Editing a nanobody against an actinomycete helix-turn-helix protein

The starting design is a 124-residue nanobody (VHH), modelled with all three CDRs and a little framework against a helix-turn-helix domain-containing protein from Actinomycetes. All structures and outcomes here are computational: they come from prediction, and none from an assay.

Target sequence, possibly one domain of the protein: MPADDHRVITRLEALLDERGMTLAALADATGVTVVNLSVLKNNRAKAIRFSTLTAICDALACEPGDVLVLG

Starting design: QVQLQESGGGLVQAGDSLRLSCAASGRTFSIGIMGWFRQAPGKEREFVAGINLLLSTTHYADFVKGRFTISRDNVKNTVYLQMNSLKPEDTAVYYCAAIARRPPGSGGGYDDYWGQGTQVTVSS

Backbone model:
């Protein structure tokens, strides 16, 4: 699939700001690497595992629909 | 619904310590995150410290630099902010905040709850 065939973007940066969390803090809370979270935050990810999405939502006290939106 | 009540603010001298308390009531089992924010006169409200009640993890703003510690007492539904080595620039109104899941049947999601704030004044 071409890189531009989807419109999913994340609100991860906004959620981190609202919760006062850094990427490093989120990495510590989720067990996901800072590099992988940075890729997600900057909308460069092509996919996200449901287990990763769950960990992020638990750490940020939010729903999957708060994290992922259509651009 | 969740209600938050701060206490423990006051006037202290630079170098002193103070412990703030935030007692939660109502649907406390629905709280996912509790934390502290502060607002000095003429400045925007800024994050200080947070605790995730599900994961038992804590996180702090960079300016804290190990001087403040957030902790909890689950029996009392209370979160504490231990503030050590206080500086005049820590002078602010400190607000407790909570993020809690909505009741079942309300469409899901989370809501923010805020206390009324407690004044901390650090004299030089």

Numbering runs sequentially along each chain and follows no antibody scheme. The binder straddles two stretches of the target, each a helix end running into a loop. On one, framework residue F47 lies against target R19 and G20, while H59 of CDR2 hydrogen-bonds to the R19 backbone and rests on M21. On the other, N52 of CDR2 hydrogen-bonds to the backbone of target D58 and A59, with binder L54 against D58 and L55 against A59. I33 of CDR1 covers target L60 and A61. From CDR3, I99 bridges target R19 and A61, and Y110 lies along A61, C62 and E63.

Each trial edits the best design so far, called the parent.

1. The I99Y variant of the binder is predicted to gain affinity. The isoleucine in CDR3 touches target R19 and A61. Tyrosine gives up A61, stays against R19 and reaches the backbone of E18 with a hydrogen bond. A ring suits the long arm of an arginine, and the added polar anchor plausibly outweighs the lost contact in this setting. I99Y is carried forward.

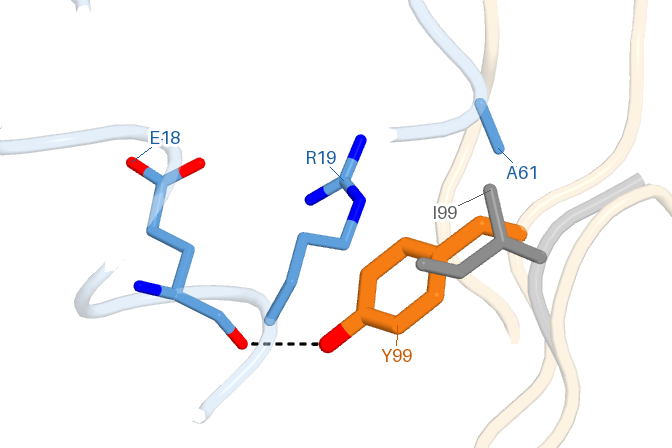
I99Y beside target E18, R19 and A61, with the old side chain in gray, the new one in orange and target residues in blue. Here and below, any dashes link polar atoms that lie close in one sampled model; the text follows the consensus of the predictions, so the two can differ.

2. There is reason to expect that Y99R makes binding to the target much weaker. The parent's tyrosine engages target E18 and R19, whereas the arginine variant cannot be placed reliably on the target. Arginine might seem a good partner for E18, but it would also bring a positive charge up against R19. That repulsion is a likely cause, though there is no dependable structure to check it against. Y99 stays.

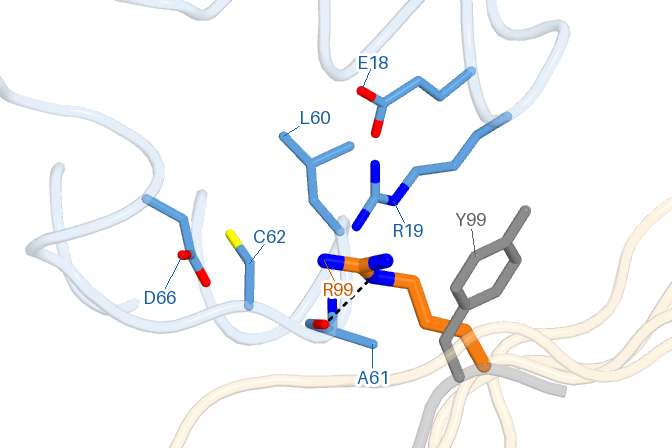
Y99R with target E18, R19, L60, A61, C62 and D66.

3. Relative to the parent, N52W makes the predicted interaction much weaker. The small amide of N52 hydrogen-bonds to the target backbone at D58 and A59, and with tryptophan no credible docking emerges. Backbone groups at a helix end favor a compact polar partner. An indole probably cannot reproduce that geometry or fit the space, and the edit is dropped.

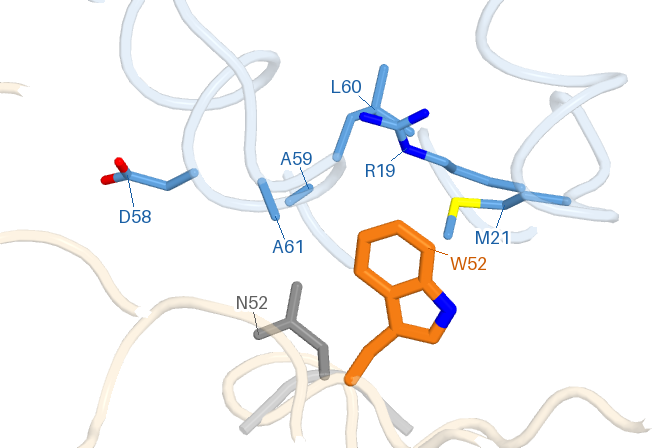
N52W with target R19, M21, D58, A59, L60 and A61.

4. With G109K/Y110W, the modelled association seems to deteriorate. Binder G109 only grazes target E63, and the lysine finds no lasting partner. W110 keeps the tyrosine's contacts with A61, C62 and E63 and adds hydrogen bonds to E63 and the C62 backbone, while binder R101 forms a salt bridge with E63. These richer contacts do not explain the loss. Replacing glycine may strain the loop, but the two edits cannot be separated, and neither is kept.

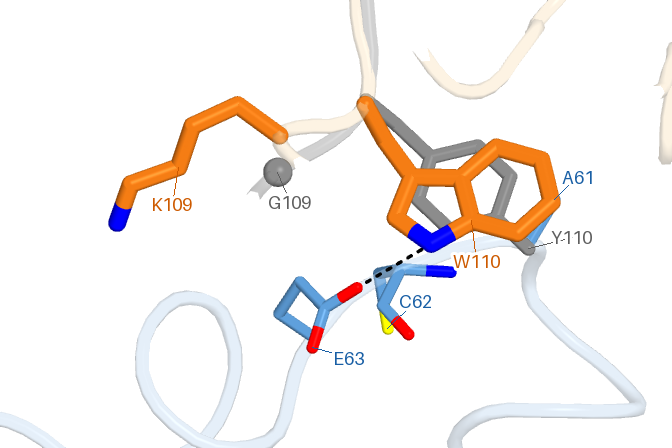
G109K/Y110W with target A61, C62 and E63.

5. Next is I33Y, and the computed verdict is that it strongly destabilizes binding. Isoleucine covers target L60 and A61. Tyrosine keeps A61 but leaves L60, leaning on R19 and hydrogen-bonding to its backbone, and binder H59 loses its own bond to that backbone. Elsewhere binder L55 meets D58, Y99 settles against E18 and the Y110 backbone bonds to D66, without making up the deficit. The larger ring seems to trade a snug hydrophobic fit for a bond that H59 already supplies. I33 stays.

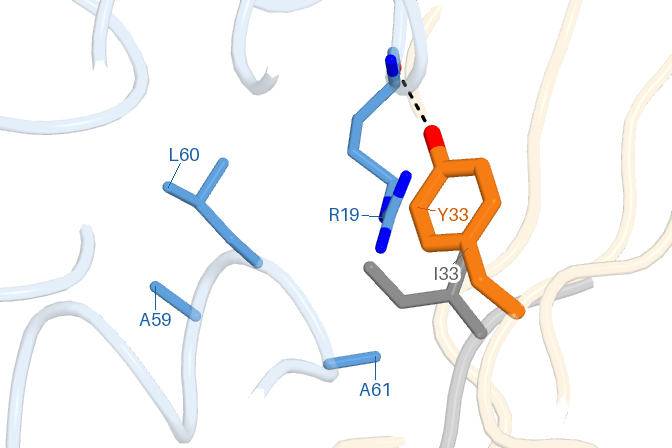
I33Y with target R19, A59, L60 and A61.

6. After G108P/D112K, the binder is expected to hold the target more tightly than the parent does. Neither original CDR3 residue has a persistent target contact. Now P108 rests against target E63, K112 brushes E18, and binder R101 makes a salt bridge with E63. Proline may stiffen a glycine-rich loop, and swapping aspartate for lysine should suit an acidic surface. Neither edit can take the credit alone, nor can the salt bridge, which also appears in trial 4. Both edits join Y99 in the new parent.

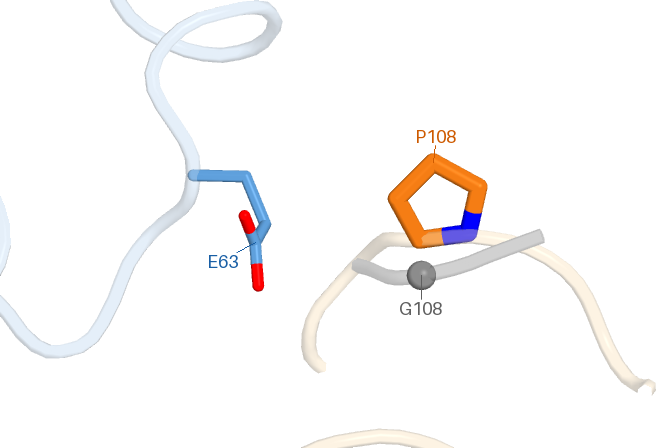
G108P beside target E63.

7. The G32R/Y99F variant is predicted to lose a great deal of affinity. Binder position 32, in CDR1, only skims target A61 as either glycine or arginine. Phenylalanine at 99 stays against R19 but, lacking the hydroxyl, loses the bond to the E18 backbone. That is the visible change, yet an arginine in place of glycine could also disturb CDR1 next to I33, so the blame remains unassigned. The parent stands.

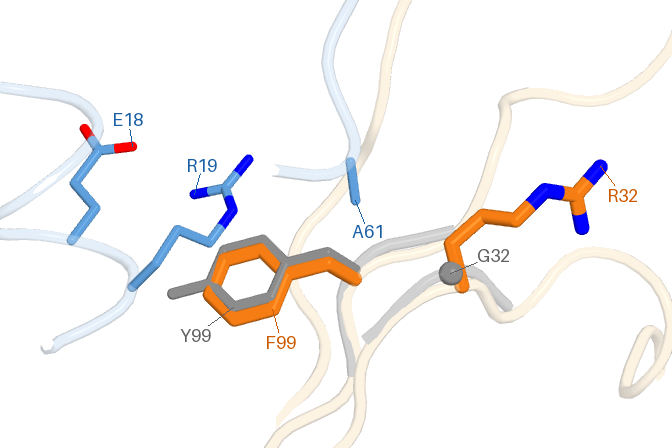
G32R/Y99F with target E18, R19 and A61.

8. We can expect Y99I to make binding stronger. This restores the starting residue, which keeps the contact with target R19 and gives up the E18 backbone bond, so that bond is evidently dispensable here. The surroundings rearrange: binder I33 reaches R19, R101 lies against A61, and P108 moves from E63 to G65. Y110 leaves A61 and C62 and now sits against L15, R19 and D66, hydrogen-bonded to E18, while the G109 backbone bonds to D66.

Tyrosine is favored at 99 in trial 1 and isoleucine here, and the backgrounds differ only by G108P/D112K. Perhaps the smaller side chain leaves the altered loop room to seat Y110 beside R19. The new parent carries I99, P108 and K112.

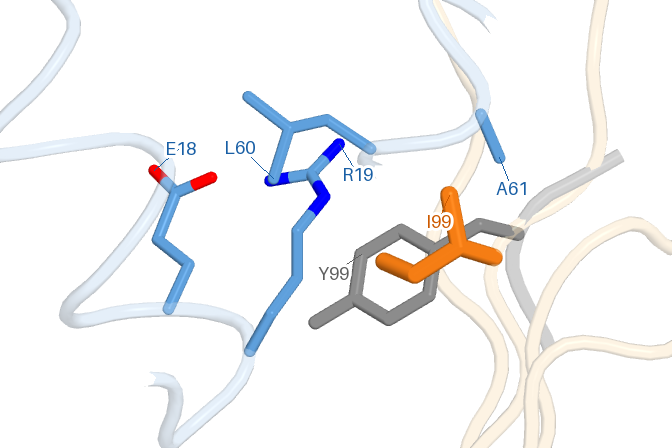
Y99I with target E18, R19, L60 and A61.

9. Compared with the parent, L55V/I99S makes the computed interaction far weaker. Binder L55 normally rests on target A59 and I99 on R19, but the variant has no trustworthy placement. Both edits shorten a hydrophobic side chain, and serine also makes one polar. Lost packing on both stretches of the target is a reasonable guess, with the share of each unknown. Neither edit is kept.

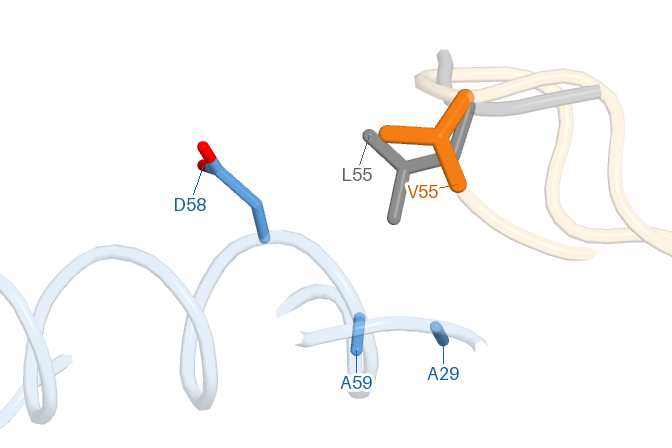
L55V with target A29, D58 and A59, the variant laid onto the earlier design's pose.

10. With Y110D, the predicted association seems to deteriorate sharply. The tyrosine lies against target L15, R19 and D66 and bonds to E18, whereas aspartate holds on to nothing. Binder P108 also loses G65, and the G109 backbone loses D66. A new salt bridge from binder R102 to D66 does not compensate. A short carboxylate offers little packing surface and is probably repelled by E18 and D66, loosening this part of CDR3. Y110 stays.

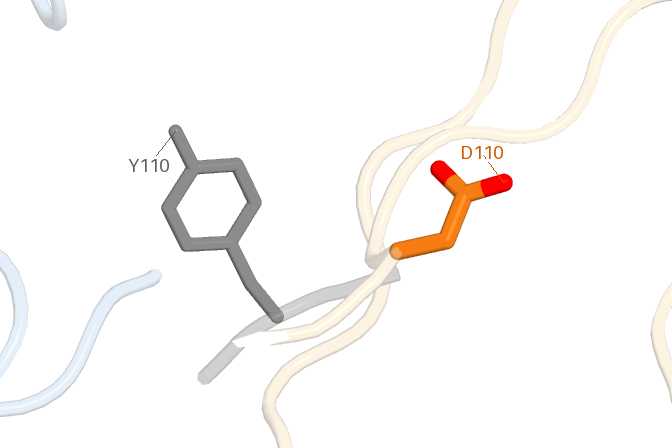
Y110D, with the old binder laid onto the new pose and no target residue near enough to draw.

11. For I33N/R101W, the predicted verdict is a large destabilization of binding. The firm contact of binder I33 with target R19, L60 and A61 fades to light touches on these and A59. W101 extends the arginine's A61 contact to C62 and E63 and bonds to the C62 backbone. Binder I99 gains A61 and Y110 gains C62, but P108 loses G65 and G109 loses its D66 bond. A polar residue at 33 and a displaced CDR3 could each be responsible, and the pair is dropped.

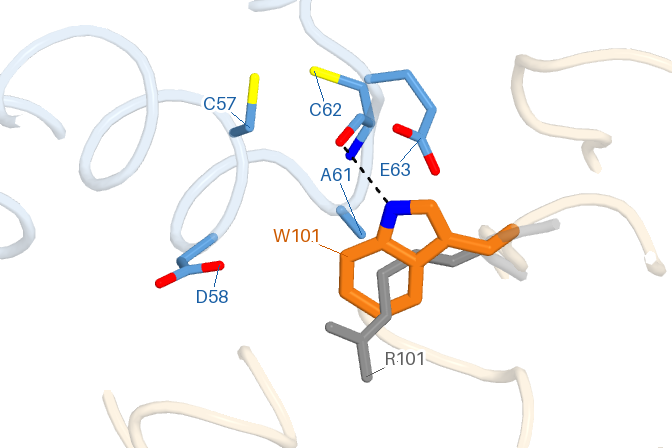
R101W with target C57, D58, A61, C62 and E63.

12. After L55F/Y110L, the modelled binder holds the target much more loosely than the parent does. At binder position 55, phenylalanine shifts the contact from target A59 to D58. At 110, leucine touches only E18, losing the hydrogen bond and the contacts with L15, R19 and D66. Together with trial 10, this suggests that 110 needs a long ring with a polar tip, although L55F may contribute. The parent is unchanged.

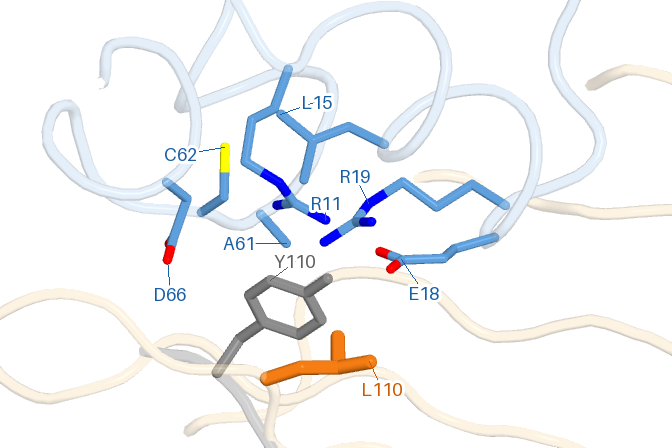
Y110L with target R11, L15, E18, R19, A61, C62 and D66.

13. The I33E/R101S variant suffers a large loss of predicted affinity. Glutamate at 33 keeps contact with target R19, with no salt bridge evident, and abandons L60 and A61. Serine at 101 also lets go of A61, while binder L55 picks up D58. Both edits thus uncover the same nonpolar spot, which may explain the loss without singling out either. Neither is carried forward.

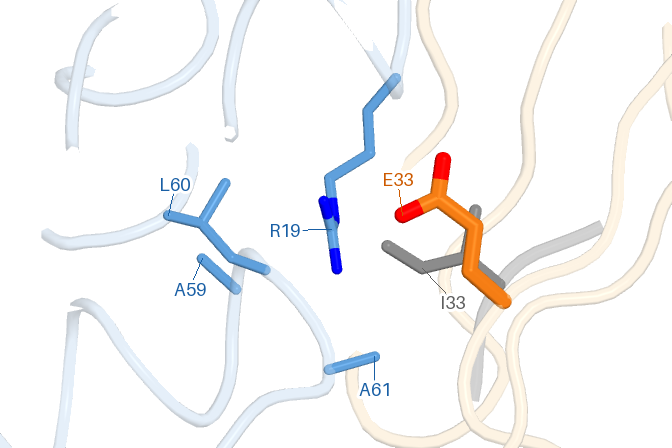
I33E with target R19, A59, L60 and A61.

14. The expectation for H59N/P108Q is much weaker binding. Histidine bonds to the target R19 backbone and rests on M21; asparagine bonds to the G20 backbone instead and loses M21. Glutamine at 108 gives up the proline's G65 contact and merely skirts E63, while binder Y110 gains C62. Each edit removes a ring that lies against the target, and either could be costly. Both are discarded.

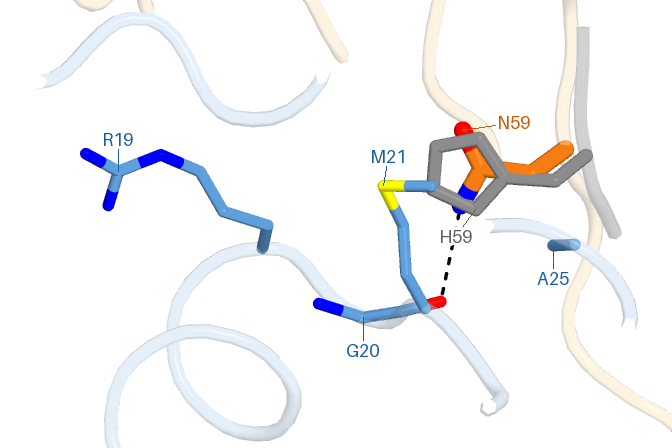
H59N with target R19, G20, M21 and A25.

15. Against the parent, N52P/R102K makes the predicted interaction much weaker. Proline cannot donate hydrogen bonds, so the links to the target backbone at D58 and A59 vanish, leaving faint contact with M21 and A59. Binder L55 gains target A29. At 102, a glancing touch on E63 disappears with lysine. Given trial 3 and the mildness of R102K, N52P is the likelier cause, though it is not isolated. The parent stands.

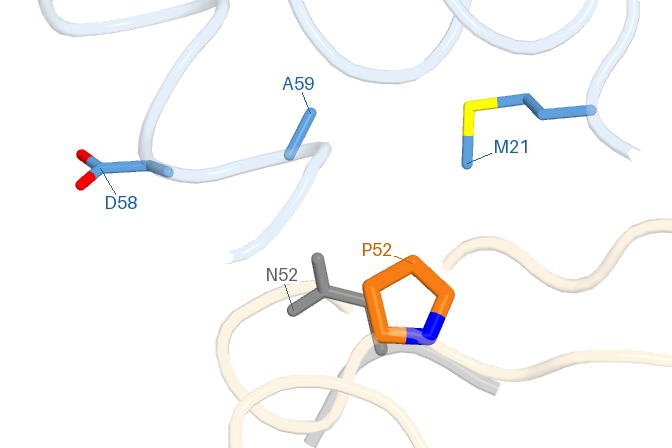
N52P with target M21, D58 and A59.

16. With G105S, the computed association seems to deteriorate. Neither glycine nor serine at this CDR3 position keeps any contact with the target, yet other binder residues shift. I99 and Y110 gain target A61, R101 loses it, I33 loses R19, and P108 slips from G65 back to E63. This partly undoes the rearrangement of trial 8, suggesting that glycine permits a loop shape that serine disfavors. G105 stays.

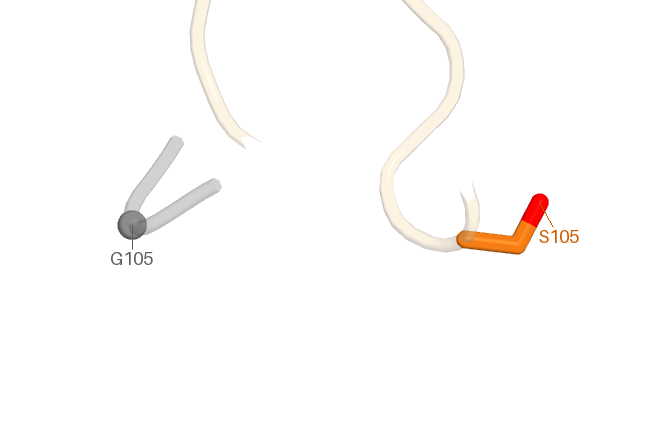
G105S, with the old binder laid onto the new pose and no target residue near enough to draw.

The best design overall is the one from trial 8. It differs from the start only by G108P/D112K, has a confidently modelled interface, and is predicted to bind far better.

Final design: QVQLQESGGGLVQAGDSLRLSCAASGRTFSIGIMGWFRQAPGKEREFVAGINLLLSTTHYADFVKGRFTISRDNVKNTVYLQMNSLKPEDTAVYYCAAIARRPPGSGPGYDKYWGQGTQVTVSS

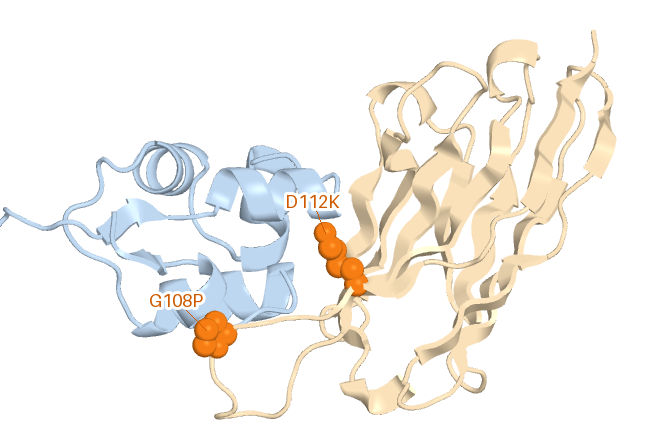
The whole final complex, with the target in pale blue, the binder in pale orange and the side chains that differ from the start as orange spheres.

Against this target, the predictions favor close nonpolar packing around R19, L60 and A61, flanked by hydrogen bonds to the target backbone. That means a compact hydrophobe at binder 33, as in I33, and a small polar donor at 52, as in N52, for the backbone of D58 and A59. H59 serves the R19 backbone and M21, and L55 covers A59, though both are edited only alongside other positions. F47 and L54 complete this face and are untested.

In CDR3, the predictions favor an uncharged, hydrophobic side chain at 99 against target R19, with the choice of isoleucine or tyrosine depending on the rest of the loop. They favor P108 and K112 as a pair, glycine at 105, and tyrosine at 110 to span target L15, E18, R19 and D66. The best design also keeps R101 against A61 and the G109 backbone bonded to D66.

The models argue against bulky rings at 33 or 52, a positive charge at 99 and an acid at 110, and less directly against polar residues at 33. Added hydrogen bonds or salt bridges are no guarantee of better predicted binding when the surrounding fit changes, and even a loop residue that never touches the target can matter.